Our target is a putative anti-sigma regulatory factor, a serine/threonine protein kinase from Desulfovibrionaceae, or possibly one domain of it: MARVVRRTFTLRNSLQELDTLREHLEAFASECGLTPRSLFELNLILDELLTNVITYGFPGGGDHVILMDLGLDDDTMHVVMADDGEPFDPRQAPEPEMDGPLESRSIGGLGIHLVKSLVQEIDYQRAGGRNVLKLTKRMQRT

Our starting design is a 69-residue minibinder: NMTIKEAYEILNENKEKLYEFFPDGREAIDIVIEALKKGKSLEEIKKLAGKDAELALVILRYAERQFAR

Computed backbone of the complex, before any changes:
């Protein structure tokens, strides 16, 4: 009985856009009735992937746009993230150091291994001069 | 940035809120809090959590984002 809910938006290639991403995700979650836990996990996943795209996907710099397409079909979230940067699979980003000195660091980022464990599928392709990352995640609704 | 001591204090002080947000994660929360109290590394925490290693990391990130100053 649930309708497919979809939201498409763009982000600049700047880490400041992590705040913009959060705002879009919060609005989408409110529209869909997602649990706070599902929203938090989705935001955590997309923060890591977007950070990797921004950090590694535009080595020449310049102003670029990253397309985000969110779709909730039944309880499965489908995400498409696409950019016009150099060929780069965000699943291949360097992993954060897990055993570094604790007294000198924050609790750090997730790394792609944790992202892969939180999603059902995650795939990358280079098509039509764009990087296209697709993932699926099961969500819980209130 | 959270140090080990700050992480322990934040998680221990907000333990009931963590239990509420992660009702399936009580054991993992307790493991993380005890390990931080003892100054264990993130890798040691993952080993102690076992099958809950990924949940332990999610709990740490949640606590950082919600309660860290």
């Amino acid at each position: 009985m649930a309708r497919v809910v979809r939201r498409t938006f763009t982000l600049r290639n700047s880490l400041q856009e992590l705040d913009t991403l959060r705002e879009h995700l919060e609005a989408f979650a409110s529209e869909c009735g997602l649990t706070p836990r599902s929203l938090f996990e989705l935001n955590l996943i997309l923060d890591e992937l977007l950070t990797n795209v921004i950090t590694y996907g535009f080595p020449g710099g310049g102003d670029h746009v990253i397309l985000m397409d969110l779709g909730l079909d039944d309880d499965t979230m489908h995400v498409v993230m696409a950019d016009d940067g150099e060929p780069f699979d965000p699943r291949q980003a360097p992993e954060p150091e897990m055993d570094g000195p604790l007294e000198s660091r924050s609790i750090g980022g997730l790394g792609i291994h944790l992202v892969k464990s939180l999603v059902q599928e995650i795939d990358y392709q280079r098509a039509g001069g764009r990087n296209v990352l697709k993932l699926t995640k099961r969500m819980q609704r209130t | 940035n959270m140090t080990i001591k700050e992480a322990y204090e934040i998680l221990n002080e907000n333990k009931e809120k963590l239990y509420e947000f992660f009702p399936d994660g009580r054991e993992a929360i307790d493991i993380v809090i005890e390990a931080l109290k003892k100054g264990k590394s993130l890798e040691e925490i993952k080993k102690l959590a076992g099958k809950d290693a990924e949940l332990a990391l999610v709990i740490l990130r949640y606590a950082e984002r919600q309660f860290a100053r």

The site combines a helical surface, including target F40, L44, L114 and L118, with a loop around target I107. The binder lays its fourth helix across that surface, reaches the loop with its N-terminus, and meets target R37 with residues 21, 22 and 24. Every structure and binding effect here is computed, and none is measured. We compare each mutant with the baseline, the best design up to that point.

## Mutant 1

We begin with F21Y, E27D and Y62F, and the predicted binding call is much weaker than the baseline. Binder F21 originally packs against target P36 and R37, Y62 rests on target F40, and E27 has no steady partner. The substitutions look conservative, yet the model can no longer place the binder reliably, and the old contacts don't say why.

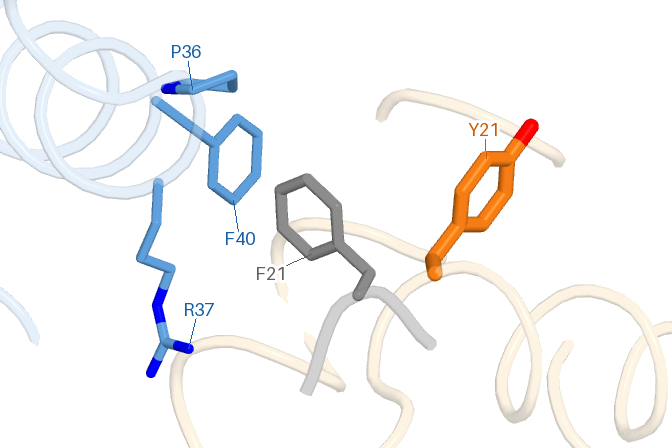
F21Y near target P36, R37 and F40, with the old side chain gray, the new one orange and target residues blue. Only one of the repeated predictions is pictured each time, with dashes for its possible hydrogen bonds; only those that persist from model to model count as bonds in the text.

## Mutant 2

For this binder, F21I with F22R is predicted to hinder binding severely. Both phenylalanines lie against target R37, and without them no dependable pose emerges. Aromatic rings pack well against arginine, whereas a second arginine may repel it.

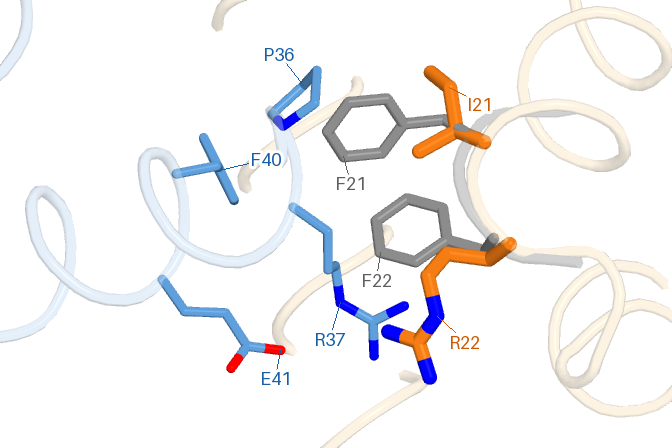
F21I and F22R, overlaid on the baseline pose, near target P36, R37, F40 and E41.

## Mutant 3

The F21E, F22E variant is expected to be far less able to bind. Glutamates could in principle pair with target R37, but the binder finds no clear position. Opposite charge apparently cannot replace the rings' packing against target P36 and R37.

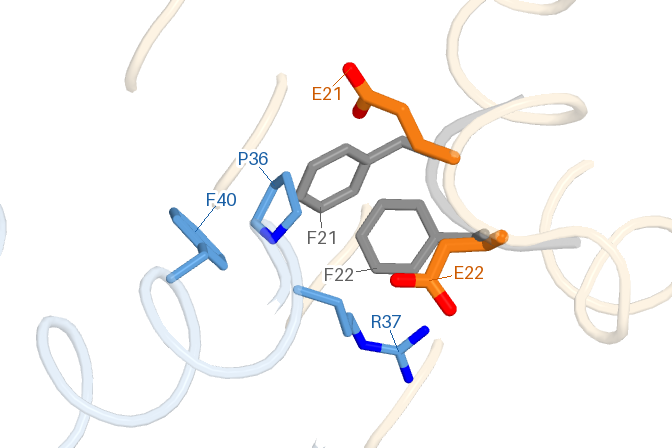
F21E and F22E, overlaid on the baseline pose, near target P36, R37 and F40.

## Mutant 4

With F21Y, R61A and Y62F, predicted binding is weakened. Binder Y21 shifts from target P36 and R37 to F40, which F62 also touches. The short A61 keeps target L44 but loses L110. Elsewhere, binder I4 gains target I107 and binder E54 leaves target S117. The lost packing may outweigh the gains, but we cannot single out one mutation.

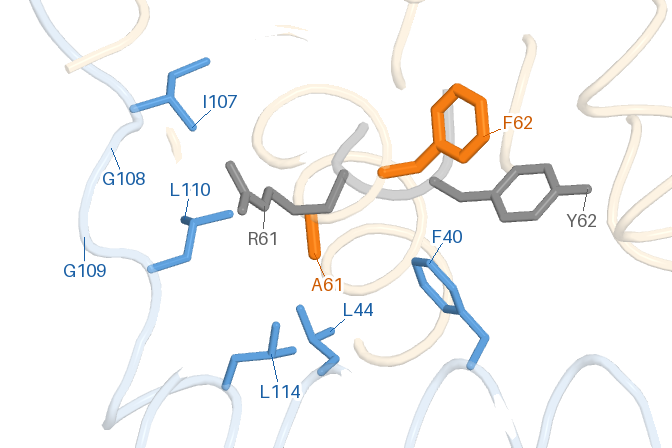
R61A and Y62F near target F40, L44, I107, L110 and L114.

## Mutant 5

Together, G39Y, E43Y and E54H hinder predicted binding badly, leaving the pose uncertain. In the baseline, binder G39 only grazes target L102, E43 has no lasting contact, and E54 packs against target S117. A bulky ring replacing glycine might strain the binder's loop.

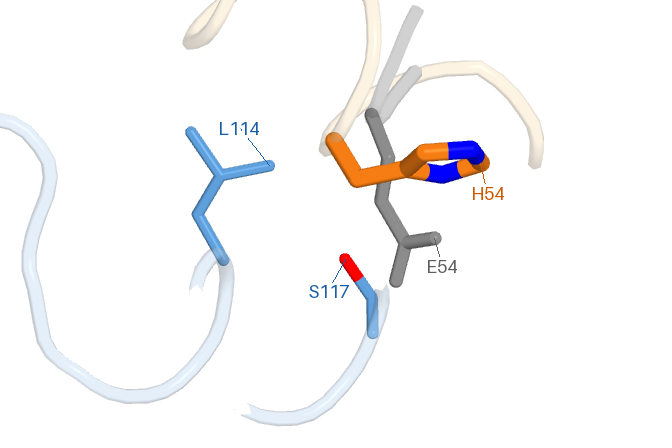
E54H beside target L114 and S117.

## Mutant 6

The F22P, E64Q variant is predicted to leave the binder much less able to bind, with no trustworthy placement. Binder E64 has no steady partner at this stage, while F22 covers target R37. Proline removes that ring and restricts the backbone, making it the likelier cause.

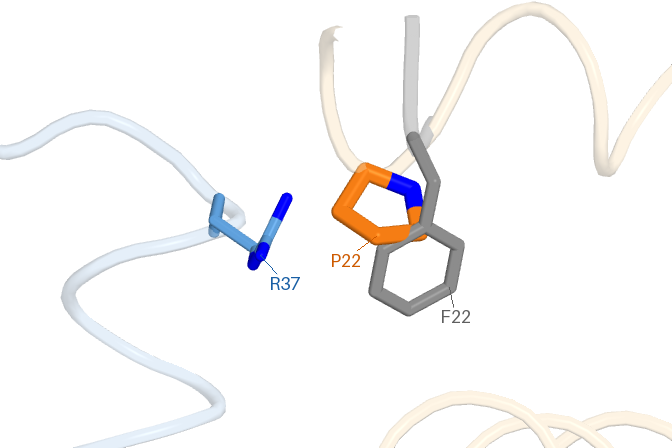
F22P, overlaid on the baseline pose, beside target R37.

## Mutant 7

For V58F and R65Q, the computed call is sharply weaker, and docking becomes unreliable. Binder V58 sits against target F40 and L118, where phenylalanine may be too bulky. Binder R65 touches target F40 and forms a salt bridge with target D47, which neutral glutamine cannot do.

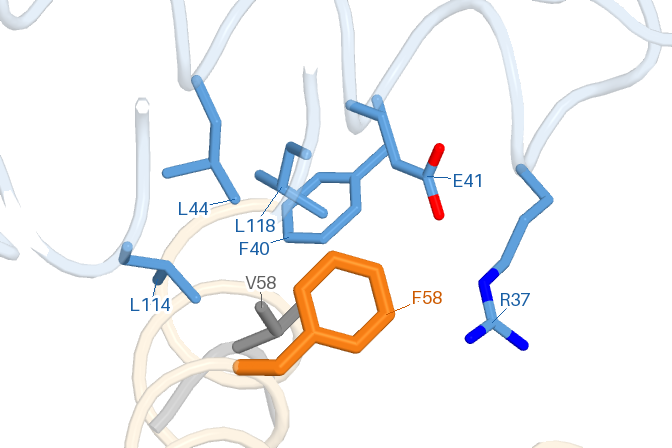
V58F among target F40, E41, L44, L114 and L118.

## Mutant 8

S41P with F67L is modelled as a major hindrance to binding, and no clear pose survives. Binder S41 just brushes target L102, and F67 has no regular target contact. The interface offers little explanation, so the binder's own fold may be disturbed.

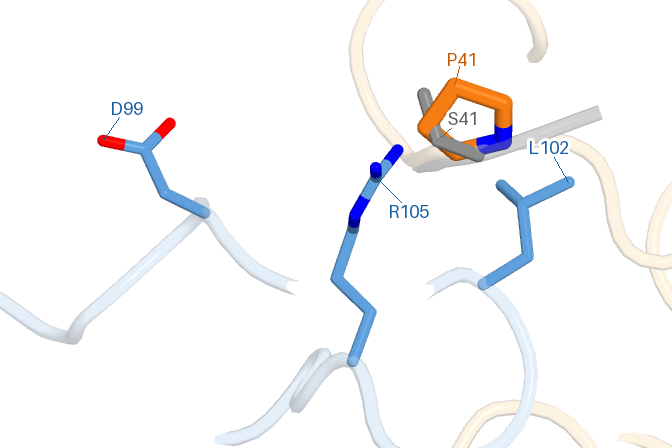
S41P near target D99, L102 and R105.

## Mutant 9

The Y62M, E64D, R65D variant is expected to bind far less well, and its position is unresolved. It takes the ring of binder Y62 off target F40 and shortens the unpaired E64. It also replaces the positive partner of target D47 with a negative one, plausibly turning attraction into repulsion.

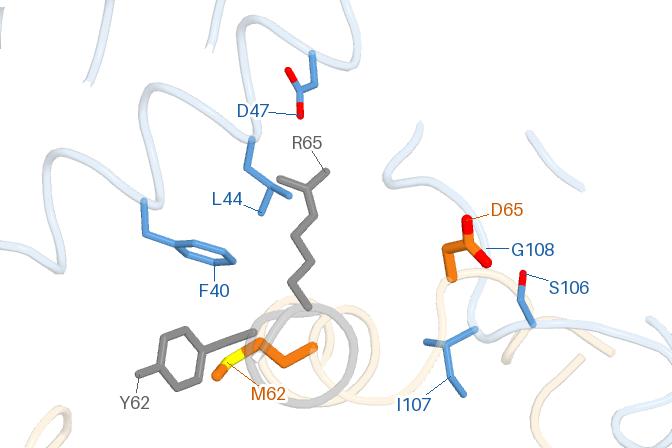
R65D and Y62M, overlaid on the baseline pose, near target F40, L44 and D47.

## Mutant 10

With F21Y and L55M, predicted binding falls far below the baseline. Binder F21 packs on target P36 and R37, while L55 only skims R37. The mutant yields no convincing complex, and these contacts don't explain why such modest changes cost so much.

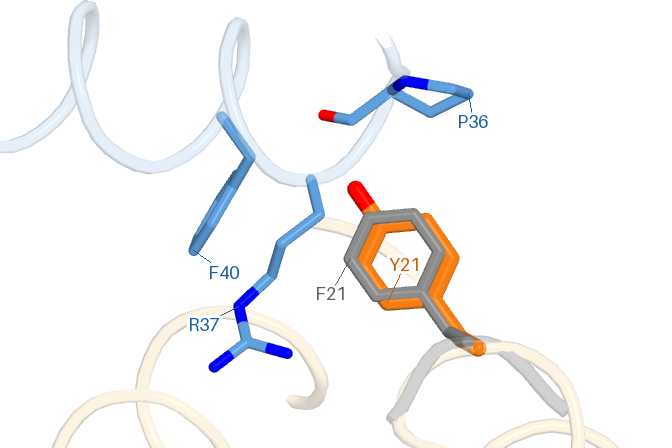
F21Y, overlaid on the baseline pose, near target P36, R37 and F40.

## Mutant 11

For this binder, D24L, K46V and L60I are predicted to hinder binding greatly, leaving no settled pose. Leucine cannot keep the salt bridge from binder D24 to target R37. Binder L60 packs on target I107, while K46 has no steady partner. Both become beta-branched residues, which may also destabilize their helices.

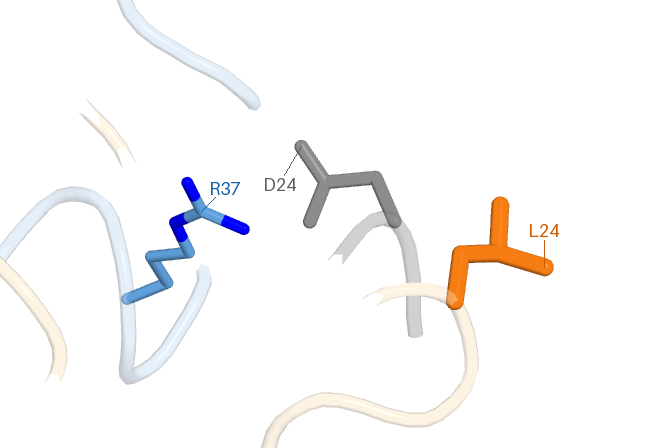
D24L beside target R37.

## Mutant 12

The K15R, V58L variant is predicted to be better able to bind. Binder position 15 has no steady target contact before or after. L58 keeps target F40 and L118 and adds E41, so the longer side chain probably fills the space better. Binder F21 gains target F40, although binder R65 loses it and binder L57 leaves target L114. Both mutations enter the baseline.

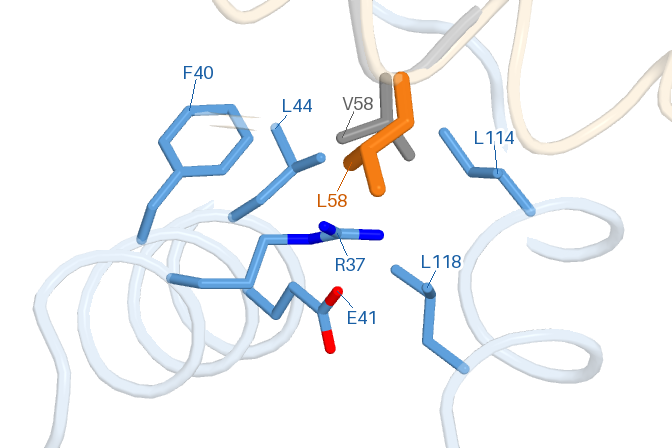
V58L among target F40, E41, L44, L114 and L118.

## Mutant 13

For I4T, E54K and L58F, the predicted call is greatly weakened, with no credible pose. Binder I4 has no steady contact in this baseline, but E54 hydrogen-bonds to target H113 and packs on L114 and S117. Lysine reverses its charge. Phenylalanine at 58 may again crowd target F40 and L118, though neither mutant tests it alone.

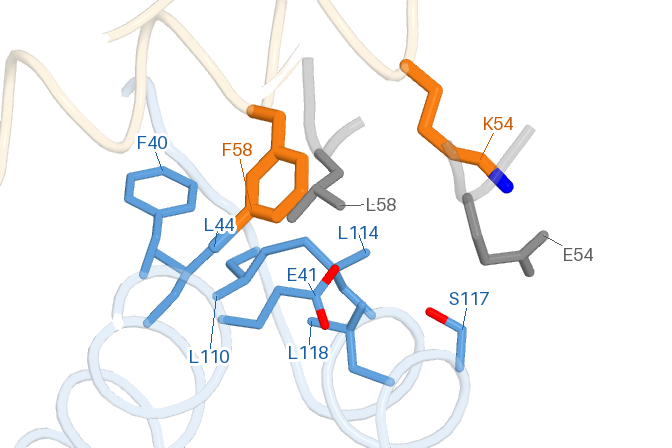
L58F and E54K near target F40, E41, L114, S117 and L118.

## Mutant 14

Here F21Y, R61A and A68E are predicted to help binding, and the pose shifts. Binder Y21 keeps target P36 and F40 but releases R37. A61 keeps target L44 and gives up I107, while position 68 still has no steady partner. Binder I4 now packs on target R105 and I107, with a backbone hydrogen bond to R105. Binder D24 loses its salt bridge, E54 leaves target S117, and L58 leaves target F40.

A small residue at 61 may let the binder settle differently. But F21Y and R61A also appear in mutant 4, so any benefit seems to depend on the surrounding sequence. All three mutations carry forward.

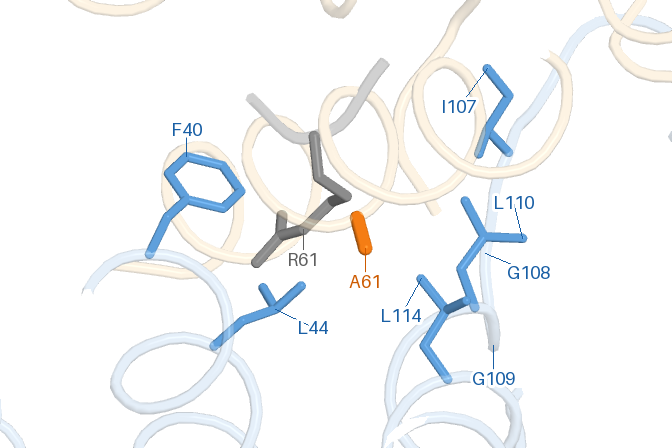
R61A near target F40, L44, I107, L110 and L114.

## Mutant 15

The M2R, E54R variant is expected to be far less able to bind, and cannot be placed with confidence. Binder E54 now lies near target E41, so reversing its charge looks attractive. However, binder M2 packs on target I107 and shares a backbone hydrogen bond with it, and arginine may upset that fit.

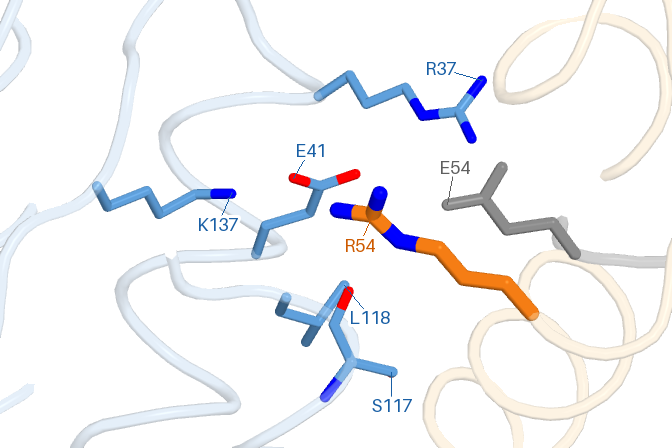
E54R near target R37, E41, S117, L118 and K137.

## Mutant 16

With S41N and Y62W, the computed binding call improves. Binder N41 packs against target S104, which serine only grazed. W62 stays on target F40 and offers it a broader aromatic face. Either could account for the gain, and both join the baseline.

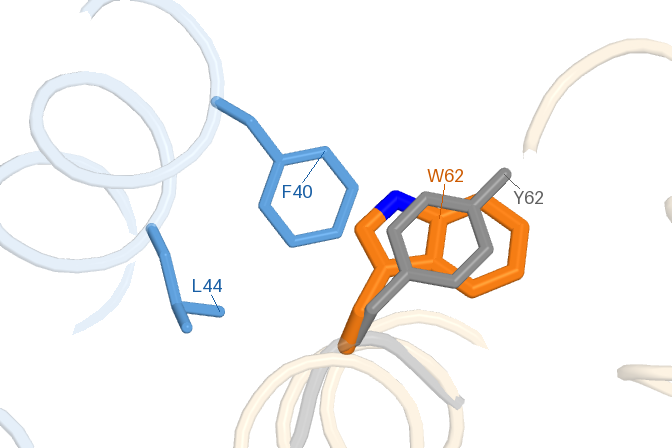
Y62W beside target F40 and L44.

## Mutant 17

For this binder, A61S with R65F is predicted to hinder binding severely. Binder A61 nestles against target L44, L110 and L114, and the more polar serine loses L44. Binder R65 forms salt bridges with target D47 and E48 and a hydrogen bond with T51. Phenylalanine only packs, against target L18, L44 and D47.

Binder E64 also loses its hydrogen bond to the backbone of target G111, and binder R69 its salt bridge to target D47. Nonpolar contact seems a poor exchange for this polar network.

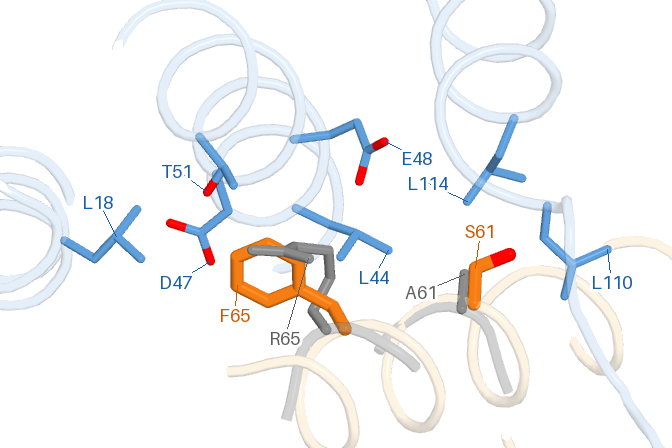
R65F and A61S near target L18, L44, D47, E48, T51, L110 and L114.

## Mutant 18

The Y21Q, A61R variant is modelled as much less able to bind, with no stable placement. Glutamine removes the binder's ring from target P36 and F40. Arginine fits position 61 in the starting design, but in the shifted pose it may crowd target L44, L110 and L114.

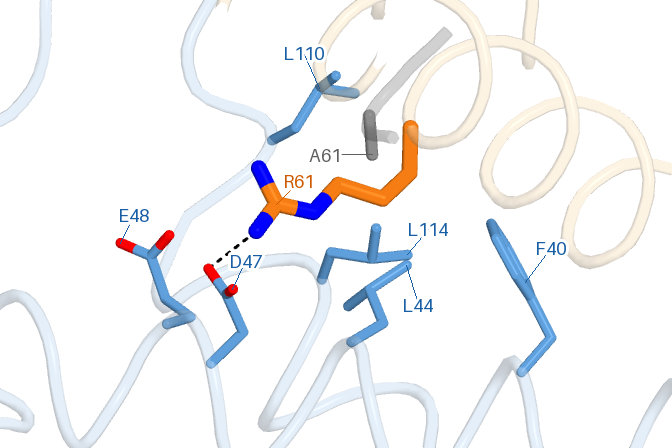
A61R near target F40, L44, D47, E48, L110 and L114.

## Mutant 19

For T3K and Y21R, predicted binding is far weaker, and the pose is again in doubt. Binder T3 lightly touches target R105 and S106, so lysine could bring like charges together. Arginine at 21 replaces aromatic packing on target P36 and F40 with a flexible, charged chain.

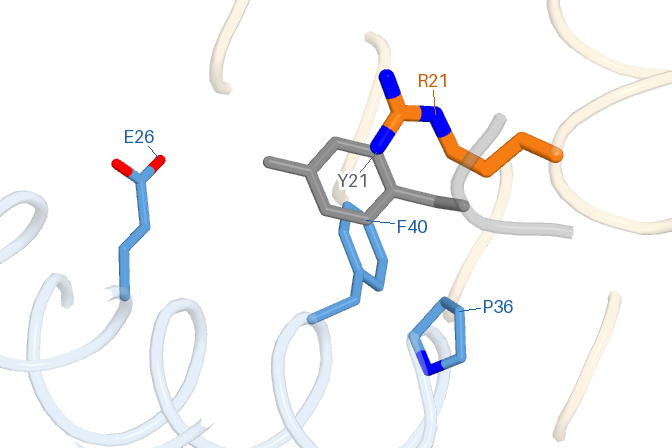
Y21R near target E26, P36 and F40.

## What this target wants

The best design is mutant 16, predicted to bind far better than the start. It carries K15R, F21Y, S41N, V58L, R61A, Y62W and A68E: NMTIKEAYEILNENREKLYEYFPDGREAIDIVIEALKKGKNLEEIKKLAGKDAELALLILAWAERQFER

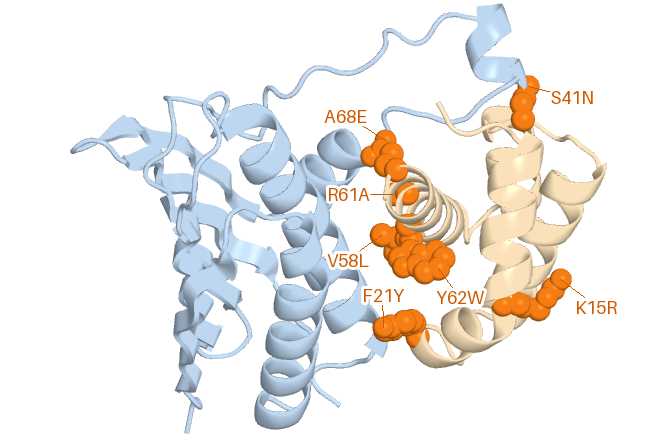
The final complex, with the target pale blue, the binder pale orange and side chains that differ from the start as orange spheres.

Because mutations always arrive in groups, these preferences are inferences. The predictions favor aromatic residues at binder 21, 22 and 62 around target P36, R37 and F40. They favor leucine at 58 against target E41 and L118 and, in the final pose, alanine at 61 against target L44, L110 and L114.

Polar contacts border this packing. Binder R65 pairs with target D47 and E48, binder R69 pairs with target D19 and D47, and binder E64 hydrogen-bonds to the backbone of target G109 through G111. Binder M2 and I4 hold the target loop around R105 and I107 with nonpolar side chains, while binder N41 rests on target S104.

The predictions argue against losing the rings at binder 21 and 22, placing phenylalanine at 58, removing the positive charge at 65, or restoring bulk at 61 once the pose has shifted. Above all, they favor combinations that keep both the packing on target F40 and the charge pairing at target D47.